A nanobody against a mycobacterial acetyltransferase domain

The target is an acetyltransferase domain protein from Mycobacterium.

Target sequence: MAAGPNRLLPAPTAPQYPLDPYLGVLNGVPMSYWELYRADLDPLAQYYAARDHDAGVHLLLGPAECRGQRLAVDLLRAVCTWQLDADPRATRVVAEPDVDNTRSVRAFERAGFRRITDLDLPDKRAALMVRER

The starting binder is a nanobody, numbered sequentially along its chain: QVQLQESGGGLVQAGGSLRLSCAASGNISSDAIMGWYRQAPGKERELVAGIRSNGSAYYADSVKGRFTISRDNAKNTVYLQMNSLKPEDTAVYYCAVRQGRSYYRPGSSLYWGQGTQVTVSS

The two are predicted to dock like this:
Amino acid sequence: MAAGPNRLLPAPTAPQYPLDPYLGVLNGVPMSYWELYRADLDPLAQYYAARDHDAGVHLLLGPAECRGQRLAVDLLRAVCTWQLDADPRATRVVAEPDVDNTRSVRAFERAGFRRITDLDLPDKRAALMVRER
Amino acid sequence: QVQLQESGGGLVQAGGSLRLSCAASGNISSDAIMGWYRQAPGKERELVAGIRSNGSAYYADSVKGRFTISRDNAKNTVYLQMNSLKPEDTAVYYCAVRQGRSYYRPGSSLYWGQGTQVTVSS
């Protein structure tokens, strides 16, 4: 479900794919890319103390500009509410941005996520960030 | 580039048991999740069970207590022991391997077997 008028639009995906992709759009222009998923069913769950039904979000920000950053923060708040409303068993949303991706880490912090630890994942060192219900 | 070979499906009376096997070959990441999905006629494919490489498992509510998933990492083989079978369990069962953590990244893939029929008669 889109969170508002043309701000978060579904992206094409194969049936039964475990991540749900979206584009964050401002006035018809894609500004960000999103994947919504069950973090407890994801390979990520092997690296942290996952709870059953943990919701997950991946966020890729487009080229740096203030409007893109604000849109991402607004959408993050809406997405987290949407994920938690859609699954009453979910207690939190997790994210795992690269520790060096300061734009993403800041966007998550501004959206109410807290960095609870860092993880050594196979492809990167990530900040494990969590927003409770 | 992962190939999956399922076996063990068949016809069984309600209350009976079946054991499904799925052997995976190819380049399988060390943190890949192996699992089983099923699809009954006219319904969407649904998760049945998954197992992480560390042996921890998760189950759909409809099969908890009746089905057990297990994994032999040396053989890259996942098993589904199905006990106390019900007619509602009738479906094509698909083995799945999920690796990677993002749809768009190289190496992130979801692989499916061809499916094996399980039919539970009343």

The target's site centers on a loop and helix running from Asp40 to Tyr47, flanked by strands carrying Glu35 and His58 and loops carrying Tyr17, Asp52 and Asp123. All structures and binding effects here are model predictions, not experimental findings. Each mutant is made from, and compared with, the best design so far, called the baseline.

1. What would you expect from p.Tyr103Leu in the binder's CDR3? Result: Expect roughly unchanged binding. Leucine rests against target Leu19 instead of Tyr17 and keeps the backbone hydrogen bond to Glu35. One hydrophobic contact seems to replace another, and the baseline keeps tyrosine.

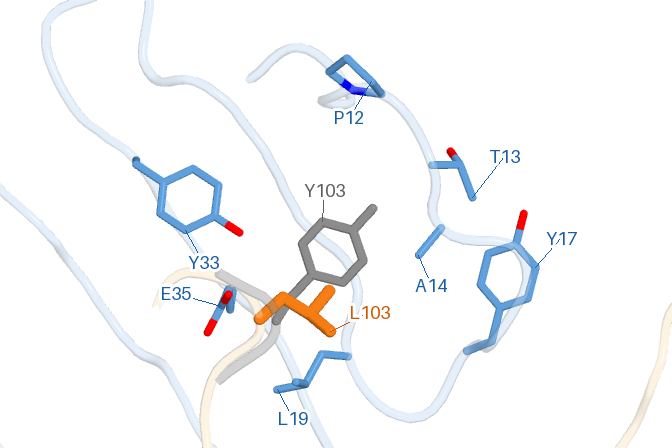
Binder p.Tyr103Leu near target Tyr17, Leu19 and Glu35, with the old side chain gray, the new one orange and target residues blue. Dashes in these pictures mark polar contacts in a single prediction; the description keeps to bonds found in a majority of the models.

2. Is the CDR2 mutant combining p.Ser56Arg and p.Tyr58Leu an upgrade or a downgrade? Result: A predicted upgrade, and the new baseline. Serine has no lasting target contact, whereas arginine forms a salt bridge with target Asp52. Leucine keeps tyrosine's contact with target Leu41 and adds Asp40 and Asp52. Charge pairing and a closer fit could both help, but neither substitution is tested alone.

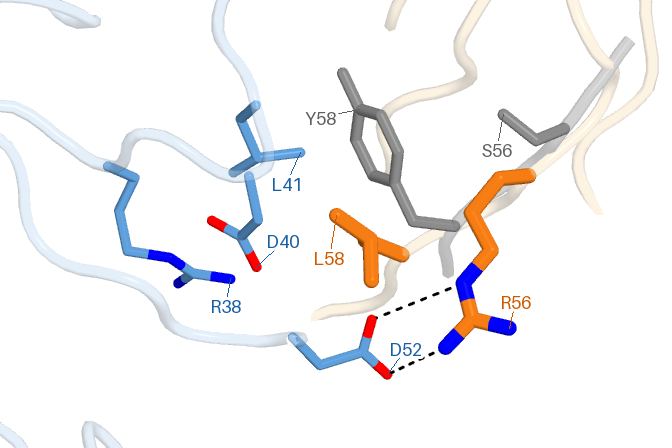
Binder p.Ser56Arg and p.Tyr58Leu with target Asp40, Leu41 and Asp52.

3. Do p.Arg52Lys in CDR2 and p.Arg105Lys in CDR3 together weaken or strengthen binding? Result: They greatly weaken predicted binding and are dropped. In the baseline, binder Arg52 hydrogen-bonds to the backbone of target Asp40 and lies against Ala45 and Gln46, while Arg105 pairs with target Asp123. The mutant cannot be placed reliably. Lysine preserves charge, so arginine's reach or broad hydrogen-bonding tip may matter at either position or both.

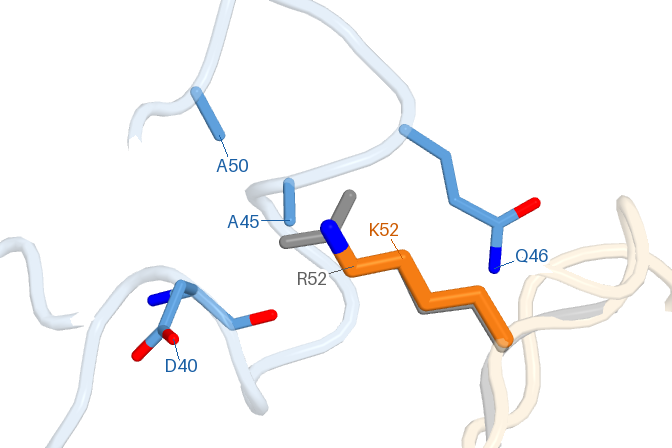
Binder p.Arg52Lys with target Asp40, Ala45 and Gln46.

4. What happens when CDR2 takes p.Ser53Gly and p.Arg56Tyr? Result: Expect stronger binding; this becomes the baseline. Glycine gives up serine's hydrogen bonds to target Gln46 and only grazes it, but binder Asn54 gains a backbone hydrogen bond there. Tyrosine trades the salt bridge with target Asp52 for a hydrogen bond and packing. A positive charge at 56 thus seems unnecessary, though credit cannot be divided between the substitutions.

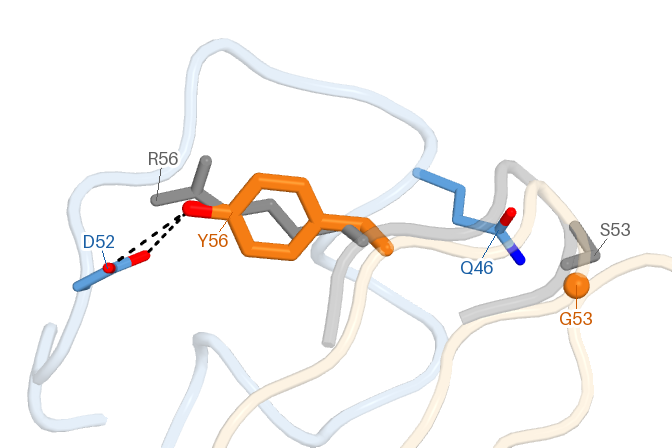
Binder p.Ser53Gly and p.Arg56Tyr with target Gln46 and Asp52.

5. On this baseline, is p.Tyr103Leu an upgrade or a downgrade? Result: Neither; a predicted sideways move, not carried forward. Tyrosine now touches target Pro15, Leu19, Pro21 and Glu35, with hydrogen bonds to the Tyr17 and Leu19 backbones and from its own backbone to Glu35. Leucine retains only packing against Glu35. The contacts do not explain why losing so much costs so little.

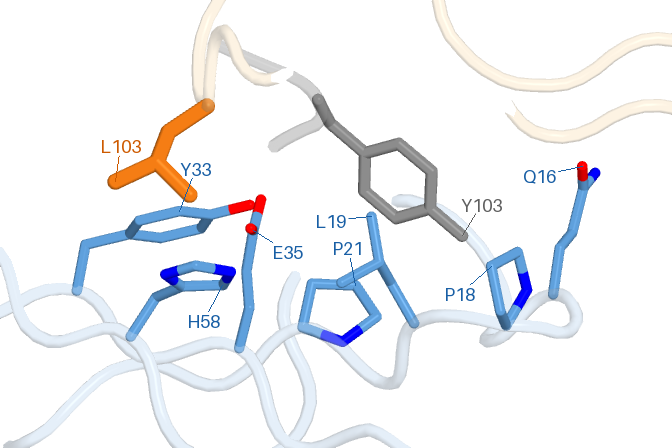
Binder p.Tyr103Leu with target Leu19, Pro21 and Glu35.

6. Does p.Tyr103Trp weaken or strengthen binding? Result: It sharply weakens predicted binding, so tyrosine stays. Tryptophan keeps only the backbone hydrogen bond to target Glu35, and binder Arg98 loses contact with target Pro18. Since leucine sheds many of the same contacts harmlessly, the likelier problem is a ring system too bulky for this spot.

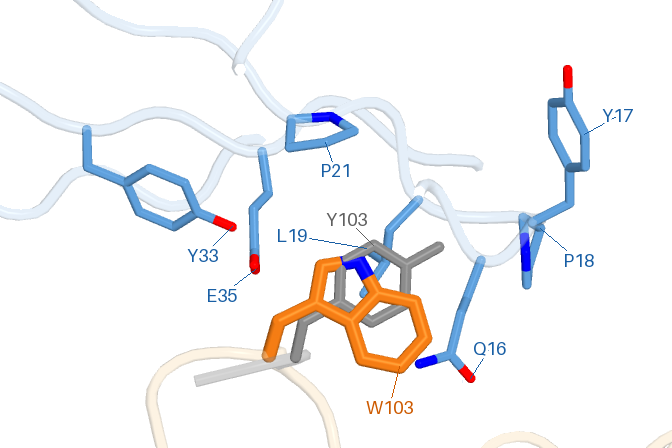
Binder p.Tyr103Trp with target Tyr17, Leu19, Pro21 and Glu35.

7. What would you expect from p.Leu110Ile in CDR3? Result: Expect about the same binding. Both isomers lie against target Pro18, which apparently accepts either hydrophobic shape. Binder Asn54 loses its backbone hydrogen bond to target Gln46 without evident cost. The baseline keeps leucine.

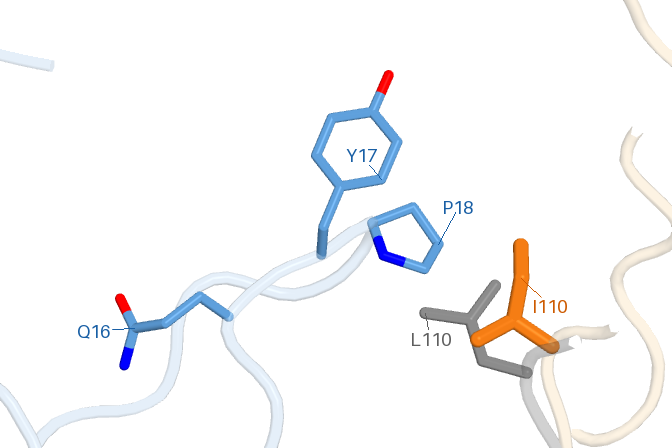
Binder p.Leu110Ile with target Gln16, Tyr17 and Pro18.

8. Is p.Tyr56Gln with p.Tyr103Phe an upgrade or a downgrade? Result: A large predicted downgrade, and both are discarded. Glutamine loses tyrosine's hold on target Asp52 and finds no stable partner. Phenylalanine touches target Gln16 and Leu19 and still bonds to Glu35 through its backbone, but loses the hydrogen bonds to the Tyr17 and Leu19 backbones. Leucine's tolerance at 103 casts suspicion on position 56, without isolating it.

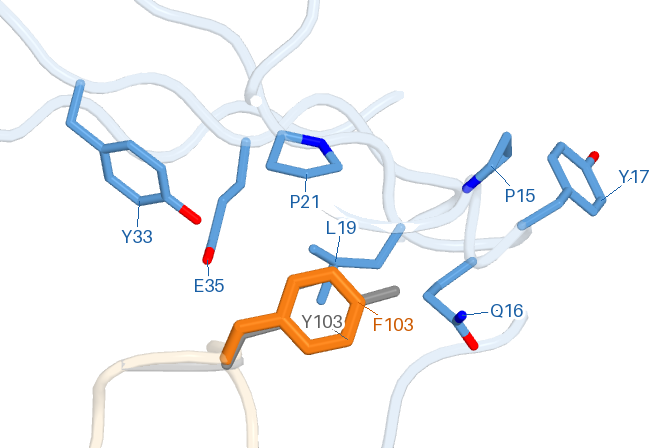
Binder p.Tyr103Phe with target Gln16, Tyr17, Leu19 and Glu35.

9. Do p.Tyr103Phe and p.Arg105Leu together weaken or strengthen binding? Result: Predicted binding falls steeply, and the baseline stands. No dependable binding geometry emerges. Phenylalanine removes the hydroxyl at 103, and leucine cannot reproduce Arg105's salt bridge with target Asp123, although it also removes a positive charge near target Lys124. Either substitution could be responsible.

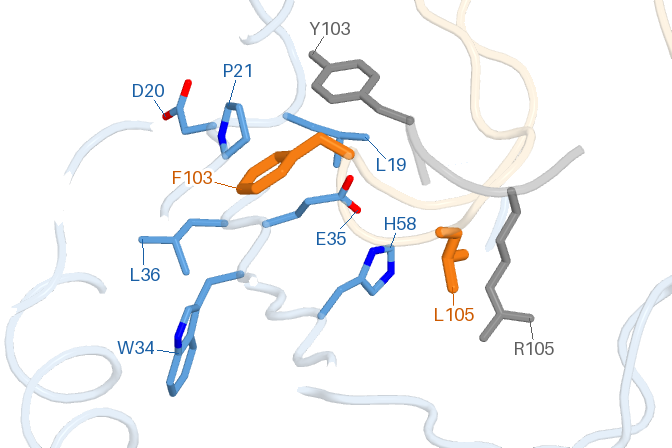
Binder p.Tyr103Phe and p.Arg105Leu, laid onto the baseline pose, with target Leu19, Pro21 and Glu35.

10. What should p.Asn54Arg in CDR2 do? Result: Expect much weaker binding, so asparagine stays. Asn54 makes a backbone hydrogen bond to target Gln46, while the mutant's position on the target is uncertain. That bond disappears harmlessly in mutant 7, so arginine's length or charge is the more plausible trouble.

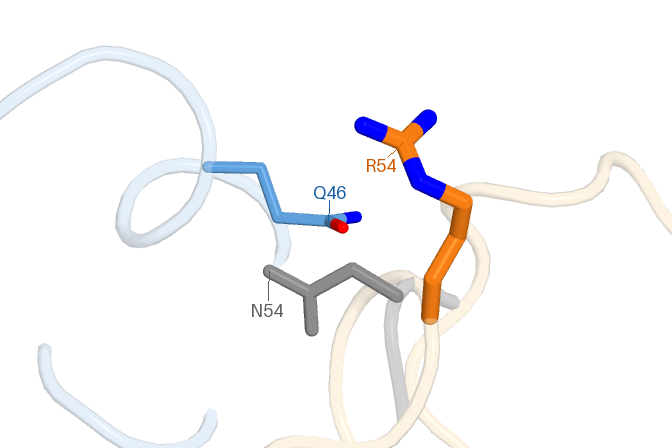
Binder p.Asn54Arg, laid onto the baseline pose, beside target Gln46.

11. Is p.Arg101Ala in CDR3 an upgrade or a downgrade? Result: A severe predicted downgrade, not adopted. Arginine lies along target Pro43, Leu44 and Leu121, makes a backbone hydrogen bond to His58, and forms salt bridges with Glu96 and Asp123. Alanine offers neither the long stem nor the charged tip, which probably explains why no trustworthy complex is found.

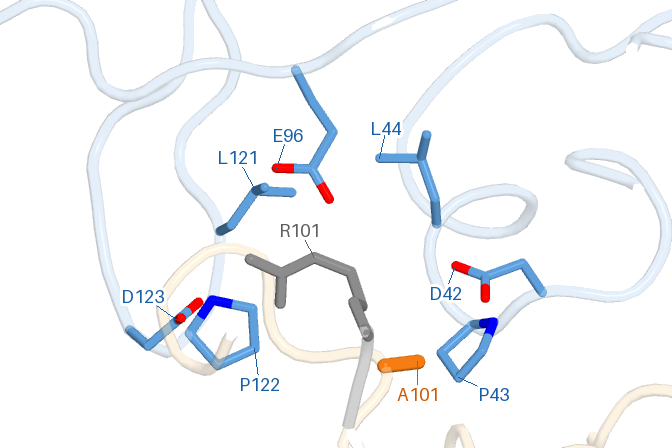
Binder p.Arg101Ala, laid onto the baseline pose, with target Pro43, Leu44, Glu96, Leu121 and Asp123.

12. Does p.Leu58Lys in CDR2 weaken or strengthen binding? Result: It weakens modelled binding drastically, and leucine stays. Leucine nestles against target Asp40, Leu41 and Asp52, but the lysine mutant has no well-defined placement. Despite the nearby acids, this spot seems to want a hydrophobic partner for Leu41, which leucine and the original tyrosine both supply.

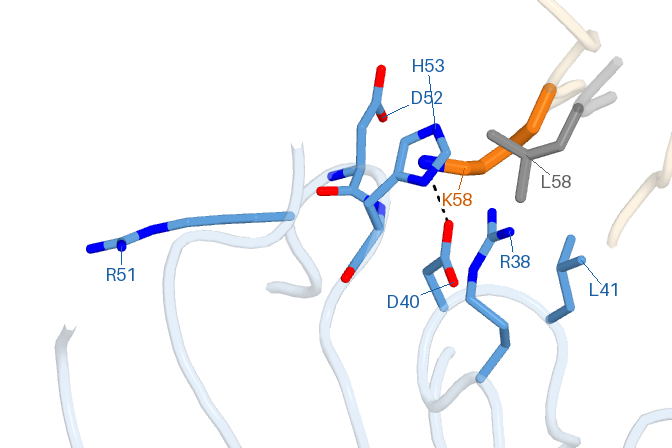
Binder p.Leu58Lys with target Arg38, Asp40, Leu41 and Asp52.

13. What would you expect from p.Gly53Val in CDR2? Result: Expect far weaker binding; glycine is retained. Glycine just brushes target Gln46, and with valine the complex cannot be modelled convincingly. Serine and glycine both fit here, so a branched side chain may crowd Gln46 or strain the loop.

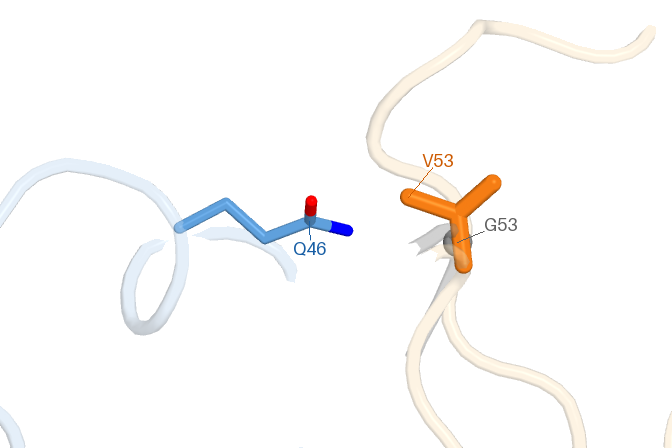
Binder p.Gly53Val beside target Gln46.

14. Is p.Gly100Ala with p.Arg101Leu in CDR3 an upgrade or a downgrade? Result: A large predicted downgrade, also set aside. Gly100 only skims target Pro43, while Arg101 pairs with target Glu96 and Asp123. The mutant's placement is unresolved. Losing arginine's charge would fit mutant 11, but the added methyl at 100 could also interfere.

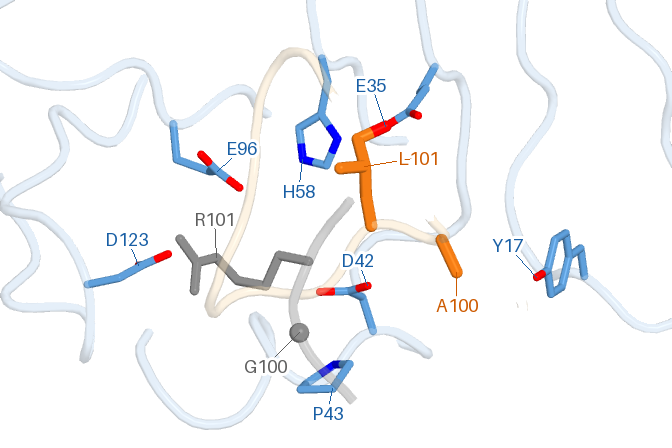
Binder p.Gly100Ala and p.Arg101Leu with target Pro43, His58, Glu96 and Asp123.

15. Does p.Asp31Phe in CDR1 weaken or strengthen binding? Result: It greatly weakens predicted binding, so aspartate stays. Aspartate touches target Pro43 and Tyr47 and hydrogen-bonds to Tyr47. Phenylalanine loses these contacts, leaning on target Gln46 while keeping the backbone hydrogen bond to it. A small polar partner for Tyr47 appears to suit the site better than a large ring.

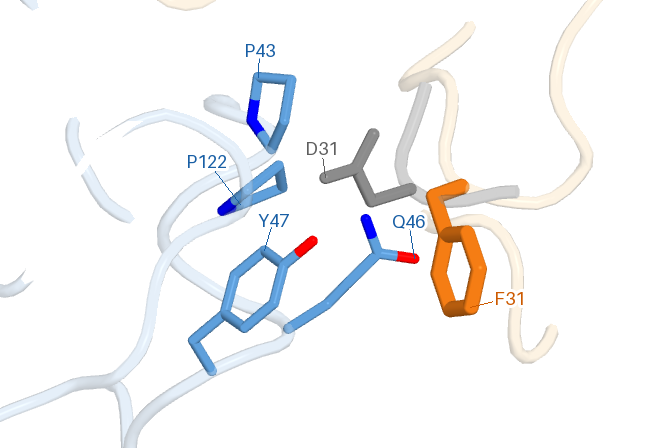
Binder p.Asp31Phe with target Pro43, Gln46 and Tyr47.

16. What would you expect from p.Ile33Val in CDR1? Result: Expect stronger binding; this becomes the baseline. Valine touches the same target residues as isoleucine: Leu41, Asp42 and Pro43. Elsewhere, binder Tyr103 gains a hydrogen bond to target Asp42 and binder Tyr37 meets target Pro18, while binder Arg101 leaves target Leu44. The smaller side chain may let the nanobody settle differently, but its own contacts do not explain the gain.

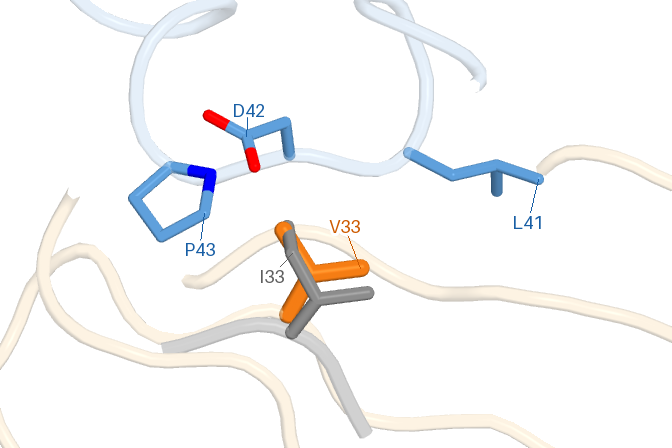
Binder p.Ile33Val with target Leu41, Asp42 and Pro43.

Mutant 16 is the best design overall, carrying p.Ile33Val, p.Ser53Gly, p.Ser56Tyr and p.Tyr58Leu relative to the start. It is predicted to bind far better than the starting nanobody, with moderate confidence in the modelled interface.

Final sequence: QVQLQESGGGLVQAGGSLRLSCAASGNISSDAVMGWYRQAPGKERELVAGIRGNGYALYADSVKGRFTISRDNAKNTVYLQMNSLKPEDTAVYYCAVRQGRSYYRPGSSLYWGQGTQVTVSS

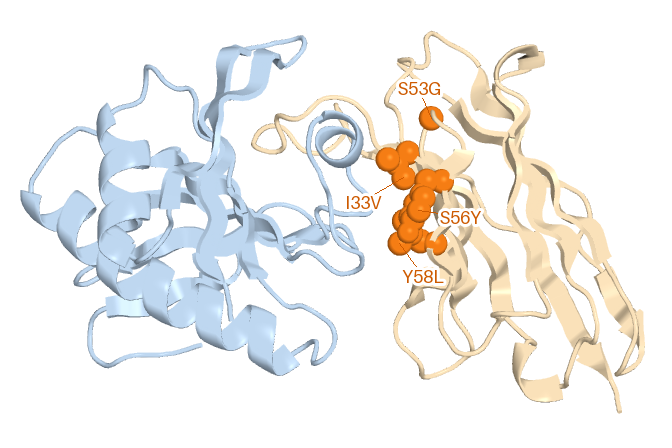
The final complex, with the target pale blue, the binder pale orange and side chains that differ from the start as orange spheres.

What does this target want from a binder? The predictions favor compact hydrophobic side chains around target Leu41, supplied by binder Val33 and Leu58, and a tyrosine at 56 to meet target Asp52. Along the target's helix, they favor a small residue at binder position 53, asparagine at 54 and aspartate at 31, facing Gln46 and Tyr47.

In CDR3, they favor Arg101 reaching target Asp123. Binder Arg98 pairs with target Asp42 but is never varied, and binder Arg52 and Arg105 are worth keeping, although changed only in combinations. On the baselines tried, position 103 accepts tyrosine or leucine, and 110 accepts leucine or isoleucine.

The predictions argue against added bulk at binder positions 31, 53 and 103, against arginine at 54 or lysine at 58, and against removing the arginine side chain at 101.